Minibinder recognition of a Flavobacteriaceae gamma-glutamylcyclotransferase family protein

A tryptophan, set in a loop with tyrosines nearby, was the most distinctive residue of the site on this target, a gamma-glutamylcyclotransferase family protein from Flavobacteriaceae. Its partner was a minibinder of 80 residues. All structures and binding changes described here were computed by a prediction model, and none was measured in the laboratory.

Target sequence: MLMLDYLFVYGTLLKNFDSYMSKFLEKNAEFVSEGYFYGKLYEVSWYPGAVLSTNETEKVYGHIFKIKNEAKTFKILDDYEGIVETAEHPNEYTRVLIDAFLSNNTTIKSWVYVYNFKTTNLKRILSGNYLKQ

Starting binder sequence: MRVVRIYANLNFGVENDARDMKGVLKARFPDVEIEVDVEGDEIVVRQGGVEVEVAPPRKYSFKRAVAYVIDIMEEELASQ

Folding the sequences together gives this model.
Amino acid sequence: MLMLDYLFVYGTLLKNFDSYMSKFLEKNAEFVSEGYFYGKLYEVSWYPGAVLSTNETEKVYGHIFKIKNEAKTFKILDDYEGIVETAEHPNEYTRVLIDAFLSNNTTIKSWVYVYNFKTTNLKRILSGNYLKQ
Amino acid sequence: MRVVRIYANLNFGVENDARDMKGVLKARFPDVEIEVDVEGDEIVVRQGGVEVEVAPPRKYSFKRAVAYVIDIMEEELASQ
């Protein structure tokens, strides 16, 4: 799997419309589609976290982007998500590949940031959609 | 009231990160007067008179640094 450059966004990157981060994304990412992947969504803090699920009734909704300048762009995104290469302790998020289901009923491989800590004490966002209640 | 000092984990430089942090805080606390300034390589958040300065124990990511400030602000508001 070479040159995978899709990113599924389900959290704060969708809400931060008038920030330096949003301006960075406008220049370095192109909106492809709305979609979902199989997972569960939780409140972590002012930002949500998703975990993967094999239960097809559990969906996390968001937007798929095609990333430009992949090395630079993912470095900035990884830093934003708190992923450090040499951390002595686990990072809060990991970037993994998932099957994203597009609004036109096609499926693509996409990167997504998944929450890496326990969710047992976190509030579930039952809708699976951070932007909607 | 507290003054929160953030040792920024720079994405776009401390000035741009401070602006982004202020945006998140204003959206979260629209009725609270919040000052966000830059002092050297630190972001300084003030919400009134200074009583005690606090800071996270080490450098945080942008998301975690904002979470730290929000936790402090919610504690302060709940005590009023």

Mutations were made only in the binder. Each design was built on, and compared with, the best so far, called the working design.

Design 1. N was changed to L at position 11 and F to I at position 12, both in a loop. N11 had only grazed the target, while F12 had rested against the target's Y20, M21, F24 and I76. The pair was predicted to be tolerated and was not kept. L11 met the target's M21, D79 and Y80, while I12 reached only Y20, so one gain may have offset the other loss.

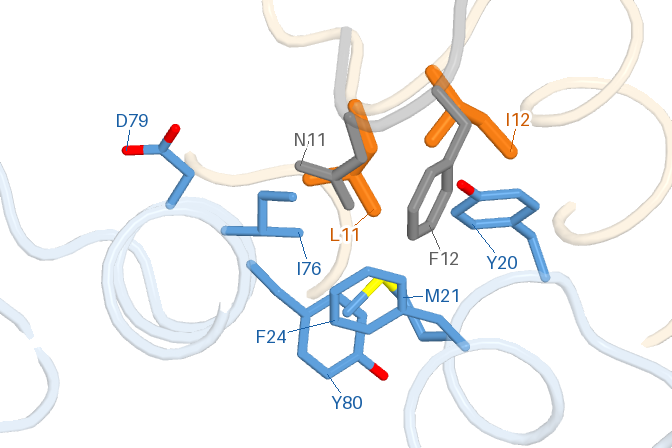
N to L at 11 and F to I at 12 near the target's Y20, M21 and Y80, with old side chains gray, new ones orange and target residues blue. Only one of the repeated predictions is pictured each time, with dashes for its possible hydrogen bonds; a bond that most other predictions lack is treated as absent in the text.

Design 2. N became M at position 16, in the first helix, and V became Y at position 66, in the second. They had touched the target's Y20 and W46, respectively. The combination was predicted to be severely damaging, and no reliable binding arrangement emerged. Tyrosine may have been too bulky beside W46, but the methionine could also have contributed.

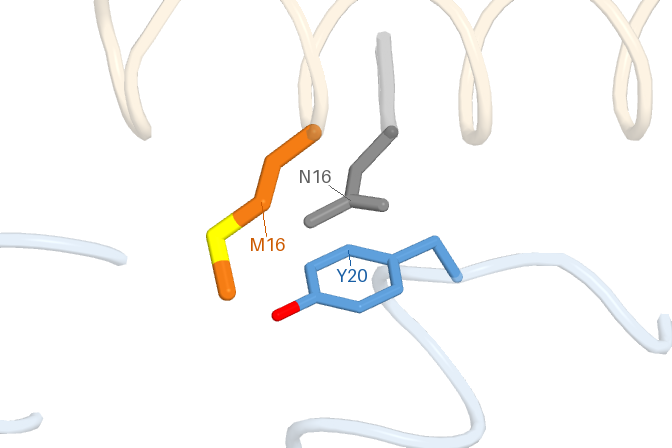
N to M at position 16, beside the target's Y20.

Design 3. The mutations were S to A at loop position 61 and K to N at position 63. S61 had made only glancing contact. K63, in the second helix, had lain against the target's W46, Y47 and Y80 and formed a salt bridge with E81. The design ranked about level and was set aside. A61 remained peripheral, while N63 kept the backbone hydrogen bond to W46 and added a hydrogen bond to Y80. The salt bridge therefore appeared replaceable.

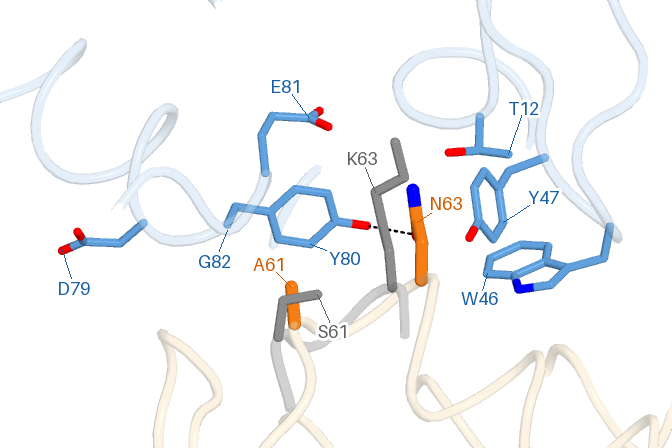
S to A at 61 and K to N at 63, with the target's W46, Y47, Y80 and E81.

Design 4. F was changed to W at position 12, which faced the target's Y20, M21, F24 and I76. Affinity was expected to stay much the same, and the mutation was not retained. The larger ring kept all of these partners except F24, and the binder's N9 and N11 gained hydrogen bonds to the target's D79. The patch apparently had room for tryptophan without rewarding it.

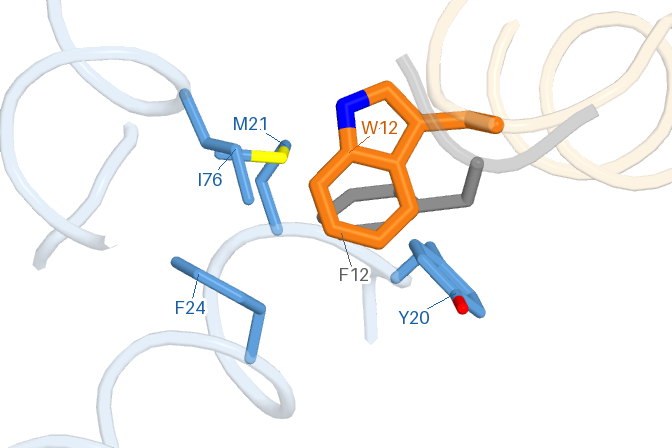
F to W at position 12, among the target's Y20, M21, F24 and I76.

Design 5. F went to D at position 12, on that same patch, and V went to R at position 66, next to the target's W46. These mutations were predicted to weaken binding greatly, and the complex could not be modelled with confidence. Each put a charge on a largely nonpolar surface, where shedding water is costly, though either might have been responsible.

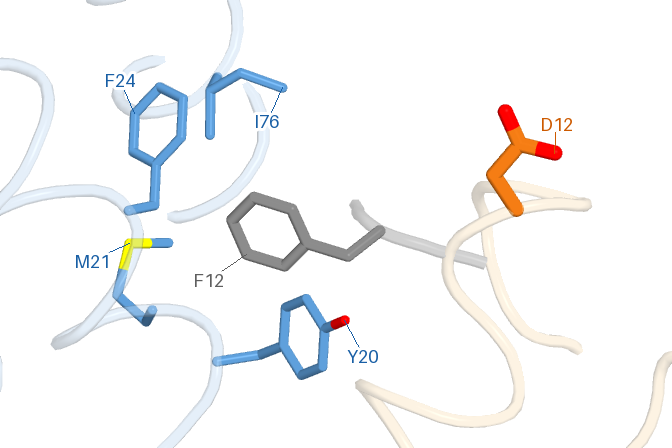
F to D at position 12, overlaid on the earlier pose, with the target's Y20, M21, F24 and I76.

Design 6. The sole mutation was V to W at position 66, where valine had sat against the target's W46. The design ranked lower. The new ring still touched W46, but the binder's F62 no longer did, and its D20 lost a hydrogen bond to the backbone of the target's M21. A large side chain probably disturbed the fit, consistent with the tyrosine and arginine tried here earlier.

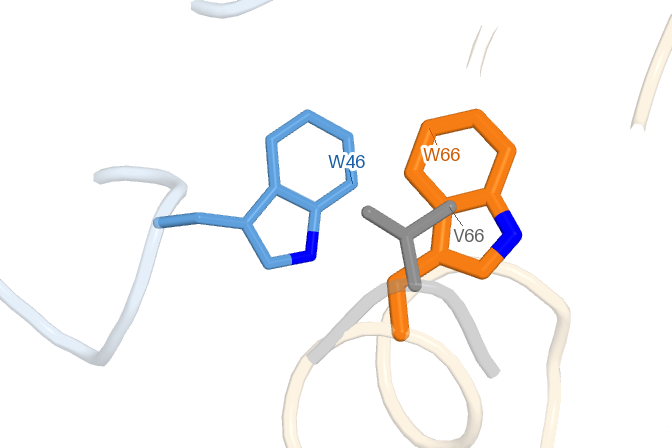
V to W at position 66, against the target's W46.

Design 7. N was changed to E at position 16, which had touched the target's Y20, and A to K at position 67, in the second helix, which had skimmed S45, W46 and Y47. Predicted affinity hardly moved, so neither was kept. E16 stayed on Y20 and K67 lay along S45 and Y47. The binder's R19 and R64 formed salt bridges with the target's D18 and E92, although R19 also approached its like-charged K23. Both mutated positions seemed able to accommodate charge.

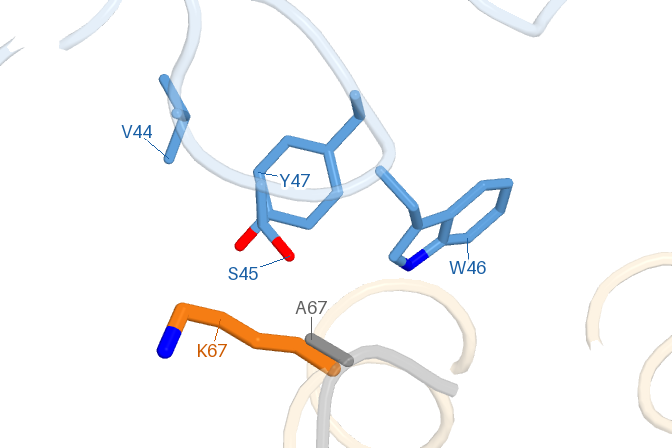
A to K at position 67, alongside the target's V44, S45, W46 and Y47.

Design 8. N became H at position 11, where asparagine had brushed the target's M21, I76, D79 and Y80. This was predicted to be tolerated, and the working design stayed unchanged. Histidine settled against D79 and Y80, but, as with leucine, closer packing here brought no evident benefit.

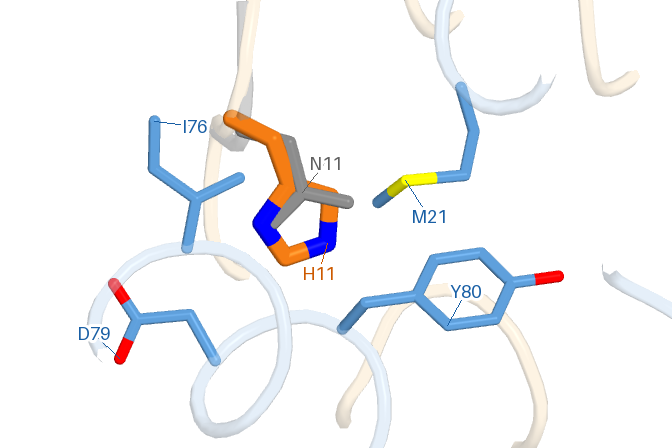
N to H at position 11, near the target's D79 and Y80.

Design 9. F was changed to Y at position 12, on the patch around the target's M21, and K to F at position 63, the partner of the target's E81. The pair was expected to reduce affinity. The binder's Y12 exchanged the target's F24 and I76 for Y80. F63 kept the lysine's neighbours and added T12, but could form no salt bridge. Since asparagine had also lacked that bridge, ring bulk, lost polarity or the hydroxyl at position 12 were likelier causes.

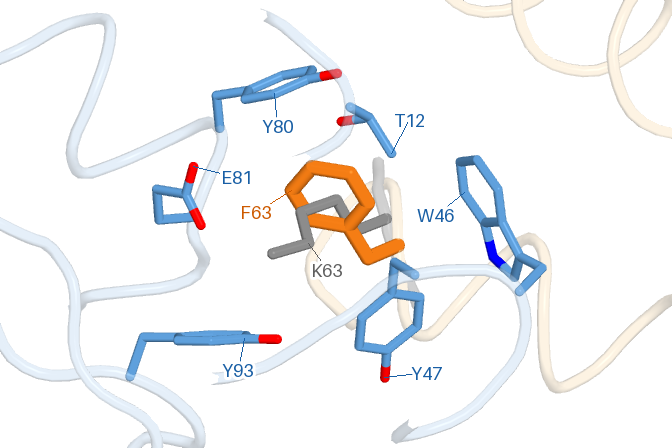
K to F at position 63, among the target's T12, W46, Y47, Y80 and E81.

Design 10. N was changed to R at position 9, a loop residue with no lasting target contact. The design ranked about the same and was not adopted. Arginine formed a salt bridge with the target's D79 and touched V84. Elsewhere, the binder's D20 lost its bond to the target's M21 and its F62 left Y80, which may have cancelled the gain.

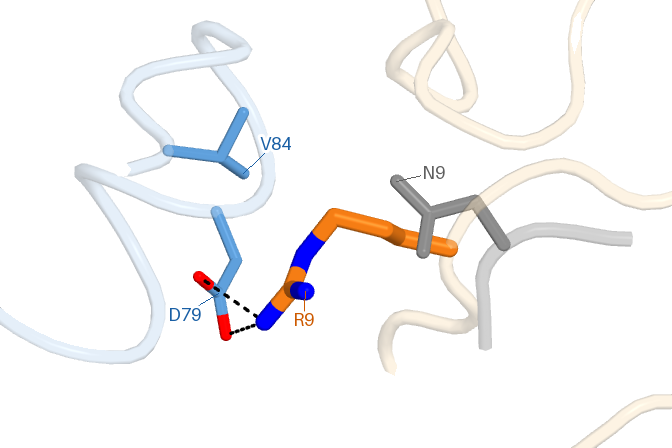
N to R at position 9, with the target's D79 and V84.

Design 11. E was changed to R at position 53, in the fourth strand, where glutamate had made no steady contact with the target. The mutation was predicted to be strongly advantageous, and this became the working design. Arginine made no steady contact either. The binder's N9, N11 and R58 gained hydrogen bonds to the target's D79, while F12 left I76, F62 left W46 and D20 lost its bond to M21. The charge reversal may have suited the acidic site or shifted the pose, but the contacts alone did not explain the gain.

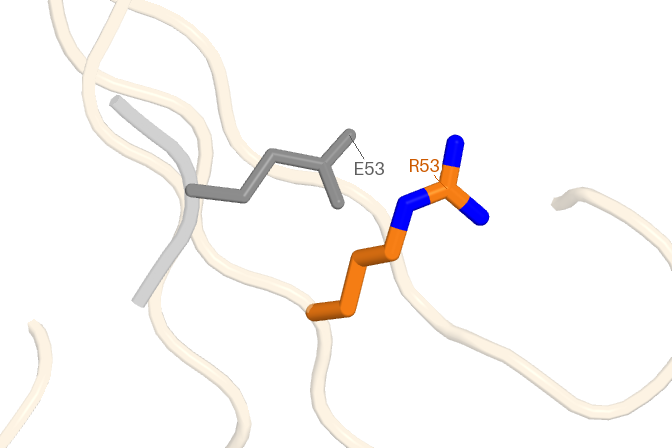
E to R at position 53, with the old binder overlaid on the new pose and no target residue near enough to draw.

Design 12. N became S at position 11 and F became K at position 12. N11 had been hydrogen-bonded to the target's D79, and F12 had touched Y20, M21 and F24. The pair was expected to enhance affinity, and both were carried forward. Serine kept the bond to D79, and lysine lay on Y20 and M21, presumably through its hydrocarbon stem. The binder's N16, R19 and D20 lost some contact with Y20, so the gain had no obvious structural cause and could not be assigned to either mutation.

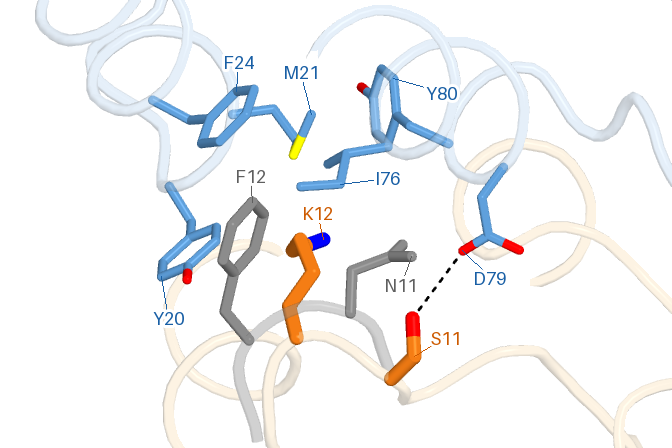
N to S at 11 and F to K at 12, with the target's Y20, M21, F24 and D79.

Design 13. The mutations were K to E at position 63 and I to E at position 70. Both second-helix residues had rested on the target's W46, and K63 had also paired with E81. The design ranked far lower, with no dependable model of the complex. E63 would probably repel E81, and E70 would replace a hydrophobic contact with a charge, but their effects were not separated.

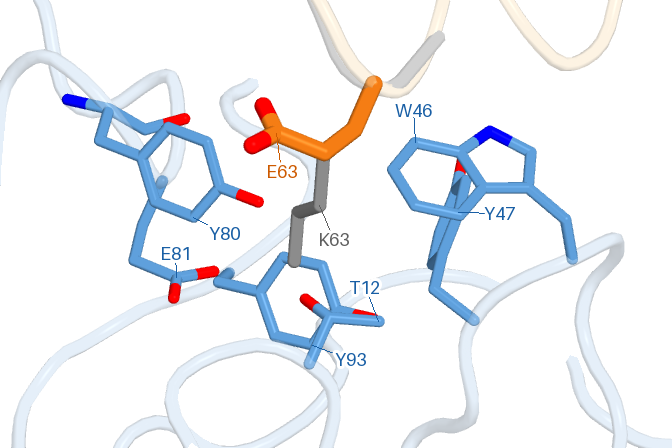
K to E at position 63, overlaid on the earlier pose, with the target's W46, Y47, Y80 and E81.

Design 14. D was changed to N at position 20, in the first helix, and R to N at loop position 58. D20 had touched the target's S19 and hydrogen-bonded to the backbone of Y20, while R58 had formed a salt bridge with D79. The pair was predicted to be highly damaging. N20 bonded to the target's D18 instead, and N58 had no stable partner. The binder's K12 now paired with D18 and its Y60 met the target's H89, suggesting that the binder had slipped after losing its anchors.

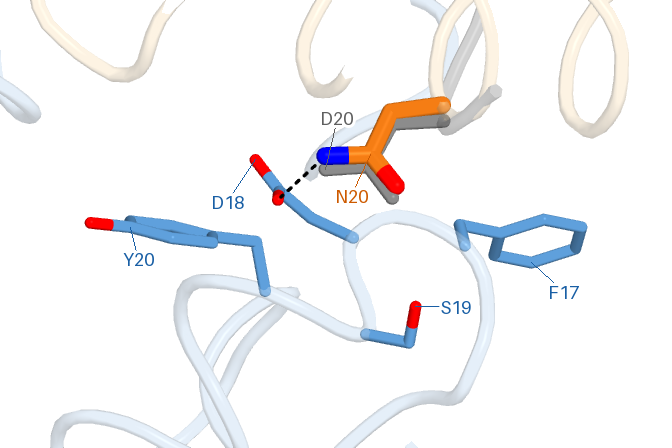
D to N at position 20, near the target's D18, S19 and Y20.

Design 15. D was changed to Y at position 20 alone, replacing the aspartate that had touched the target's S19 and bonded to the backbone of its Y20. This was predicted to weaken binding sharply. The new tyrosine lay against the target's S19 and W46 but lacked the hydrogen bond. A short carboxylate is a good acceptor for a backbone amide, and ring packing seemed a poor substitute.

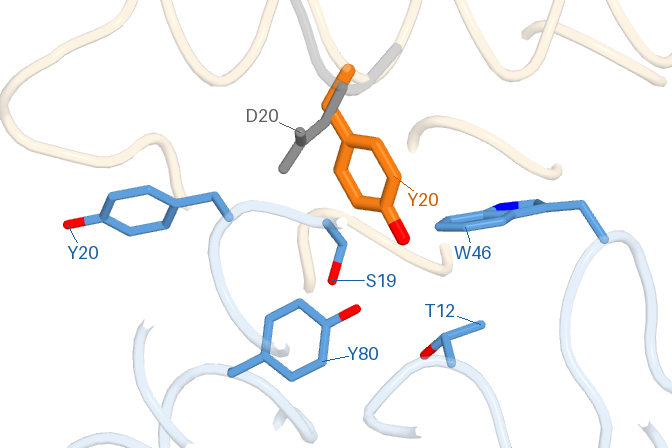
D to Y at binder position 20, with the target's S19, Y20 and W46.

Design 16. K was changed to F at position 12, where lysine had touched the target's Y20 and M21, and D to Q at position 17, a first-helix residue without steady target contact. The pair was predicted to strengthen binding, and both were kept. The restored phenylalanine covered the target's Y20, M21, D79 and Y80, while Q17 remained out of contact. Broader packing may have helped, as may the removal of a negative charge.

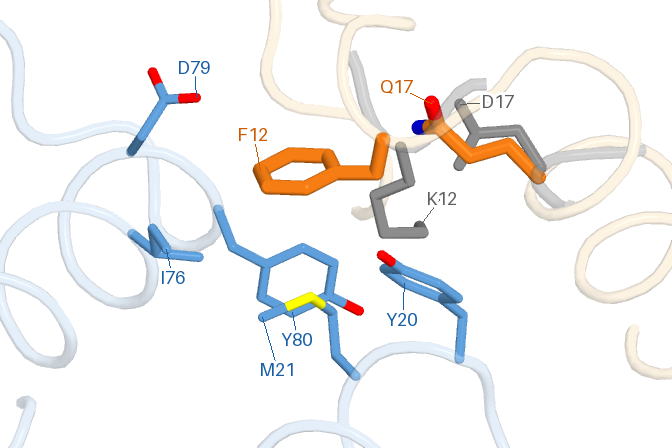
K to F at 12 and D to Q at 17, with the target's Y20, M21, D79 and Y80.

Design 16 was the best overall and ranked far higher than the start, with a confidently modelled interface. Its net mutations were N to S at position 11, D to Q at position 17 and E to R at position 53.

Final binder sequence: MRVVRIYANLSFGVENQARDMKGVLKARFPDVEIEVDVEGDEIVVRQGGVEVRVAPPRKYSFKRAVAYVIDIMEEELASQ

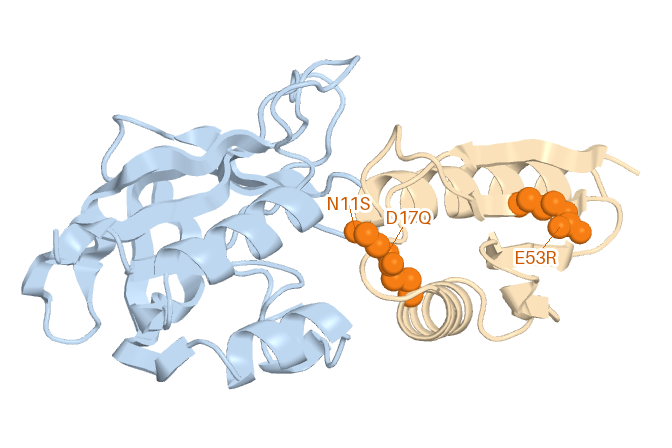
The final complex, with the target pale blue, the binder pale orange and the side chains that differ from the start as orange spheres.

For this target, the predictions favored a binder that surrounded W46 with aliphatic side chains, V24, V66 and I70, and used K63 to meet the target's W46, Y47, Y80 and E81, although asparagine was tolerated there. They favored aspartate at binder position 20 against the backbone of the target's Y20. The target's D79 was served by hydrogen-bonding groups at positions 9 and 11 and by R58, while R64 engaged the target's Y47 and E92. Position 12 accepted several side chains able to pack on the target's Y20, with phenylalanine in the best design. Away from the interface, arginine was strongly preferred to glutamate at position 53. The predictions argued against bulk at position 66 and against replacing D20. On the weaker evidence of paired mutations, they also argued against acids at positions 12, 63 and 70, an aromatic ring at 63, and the loss of R58.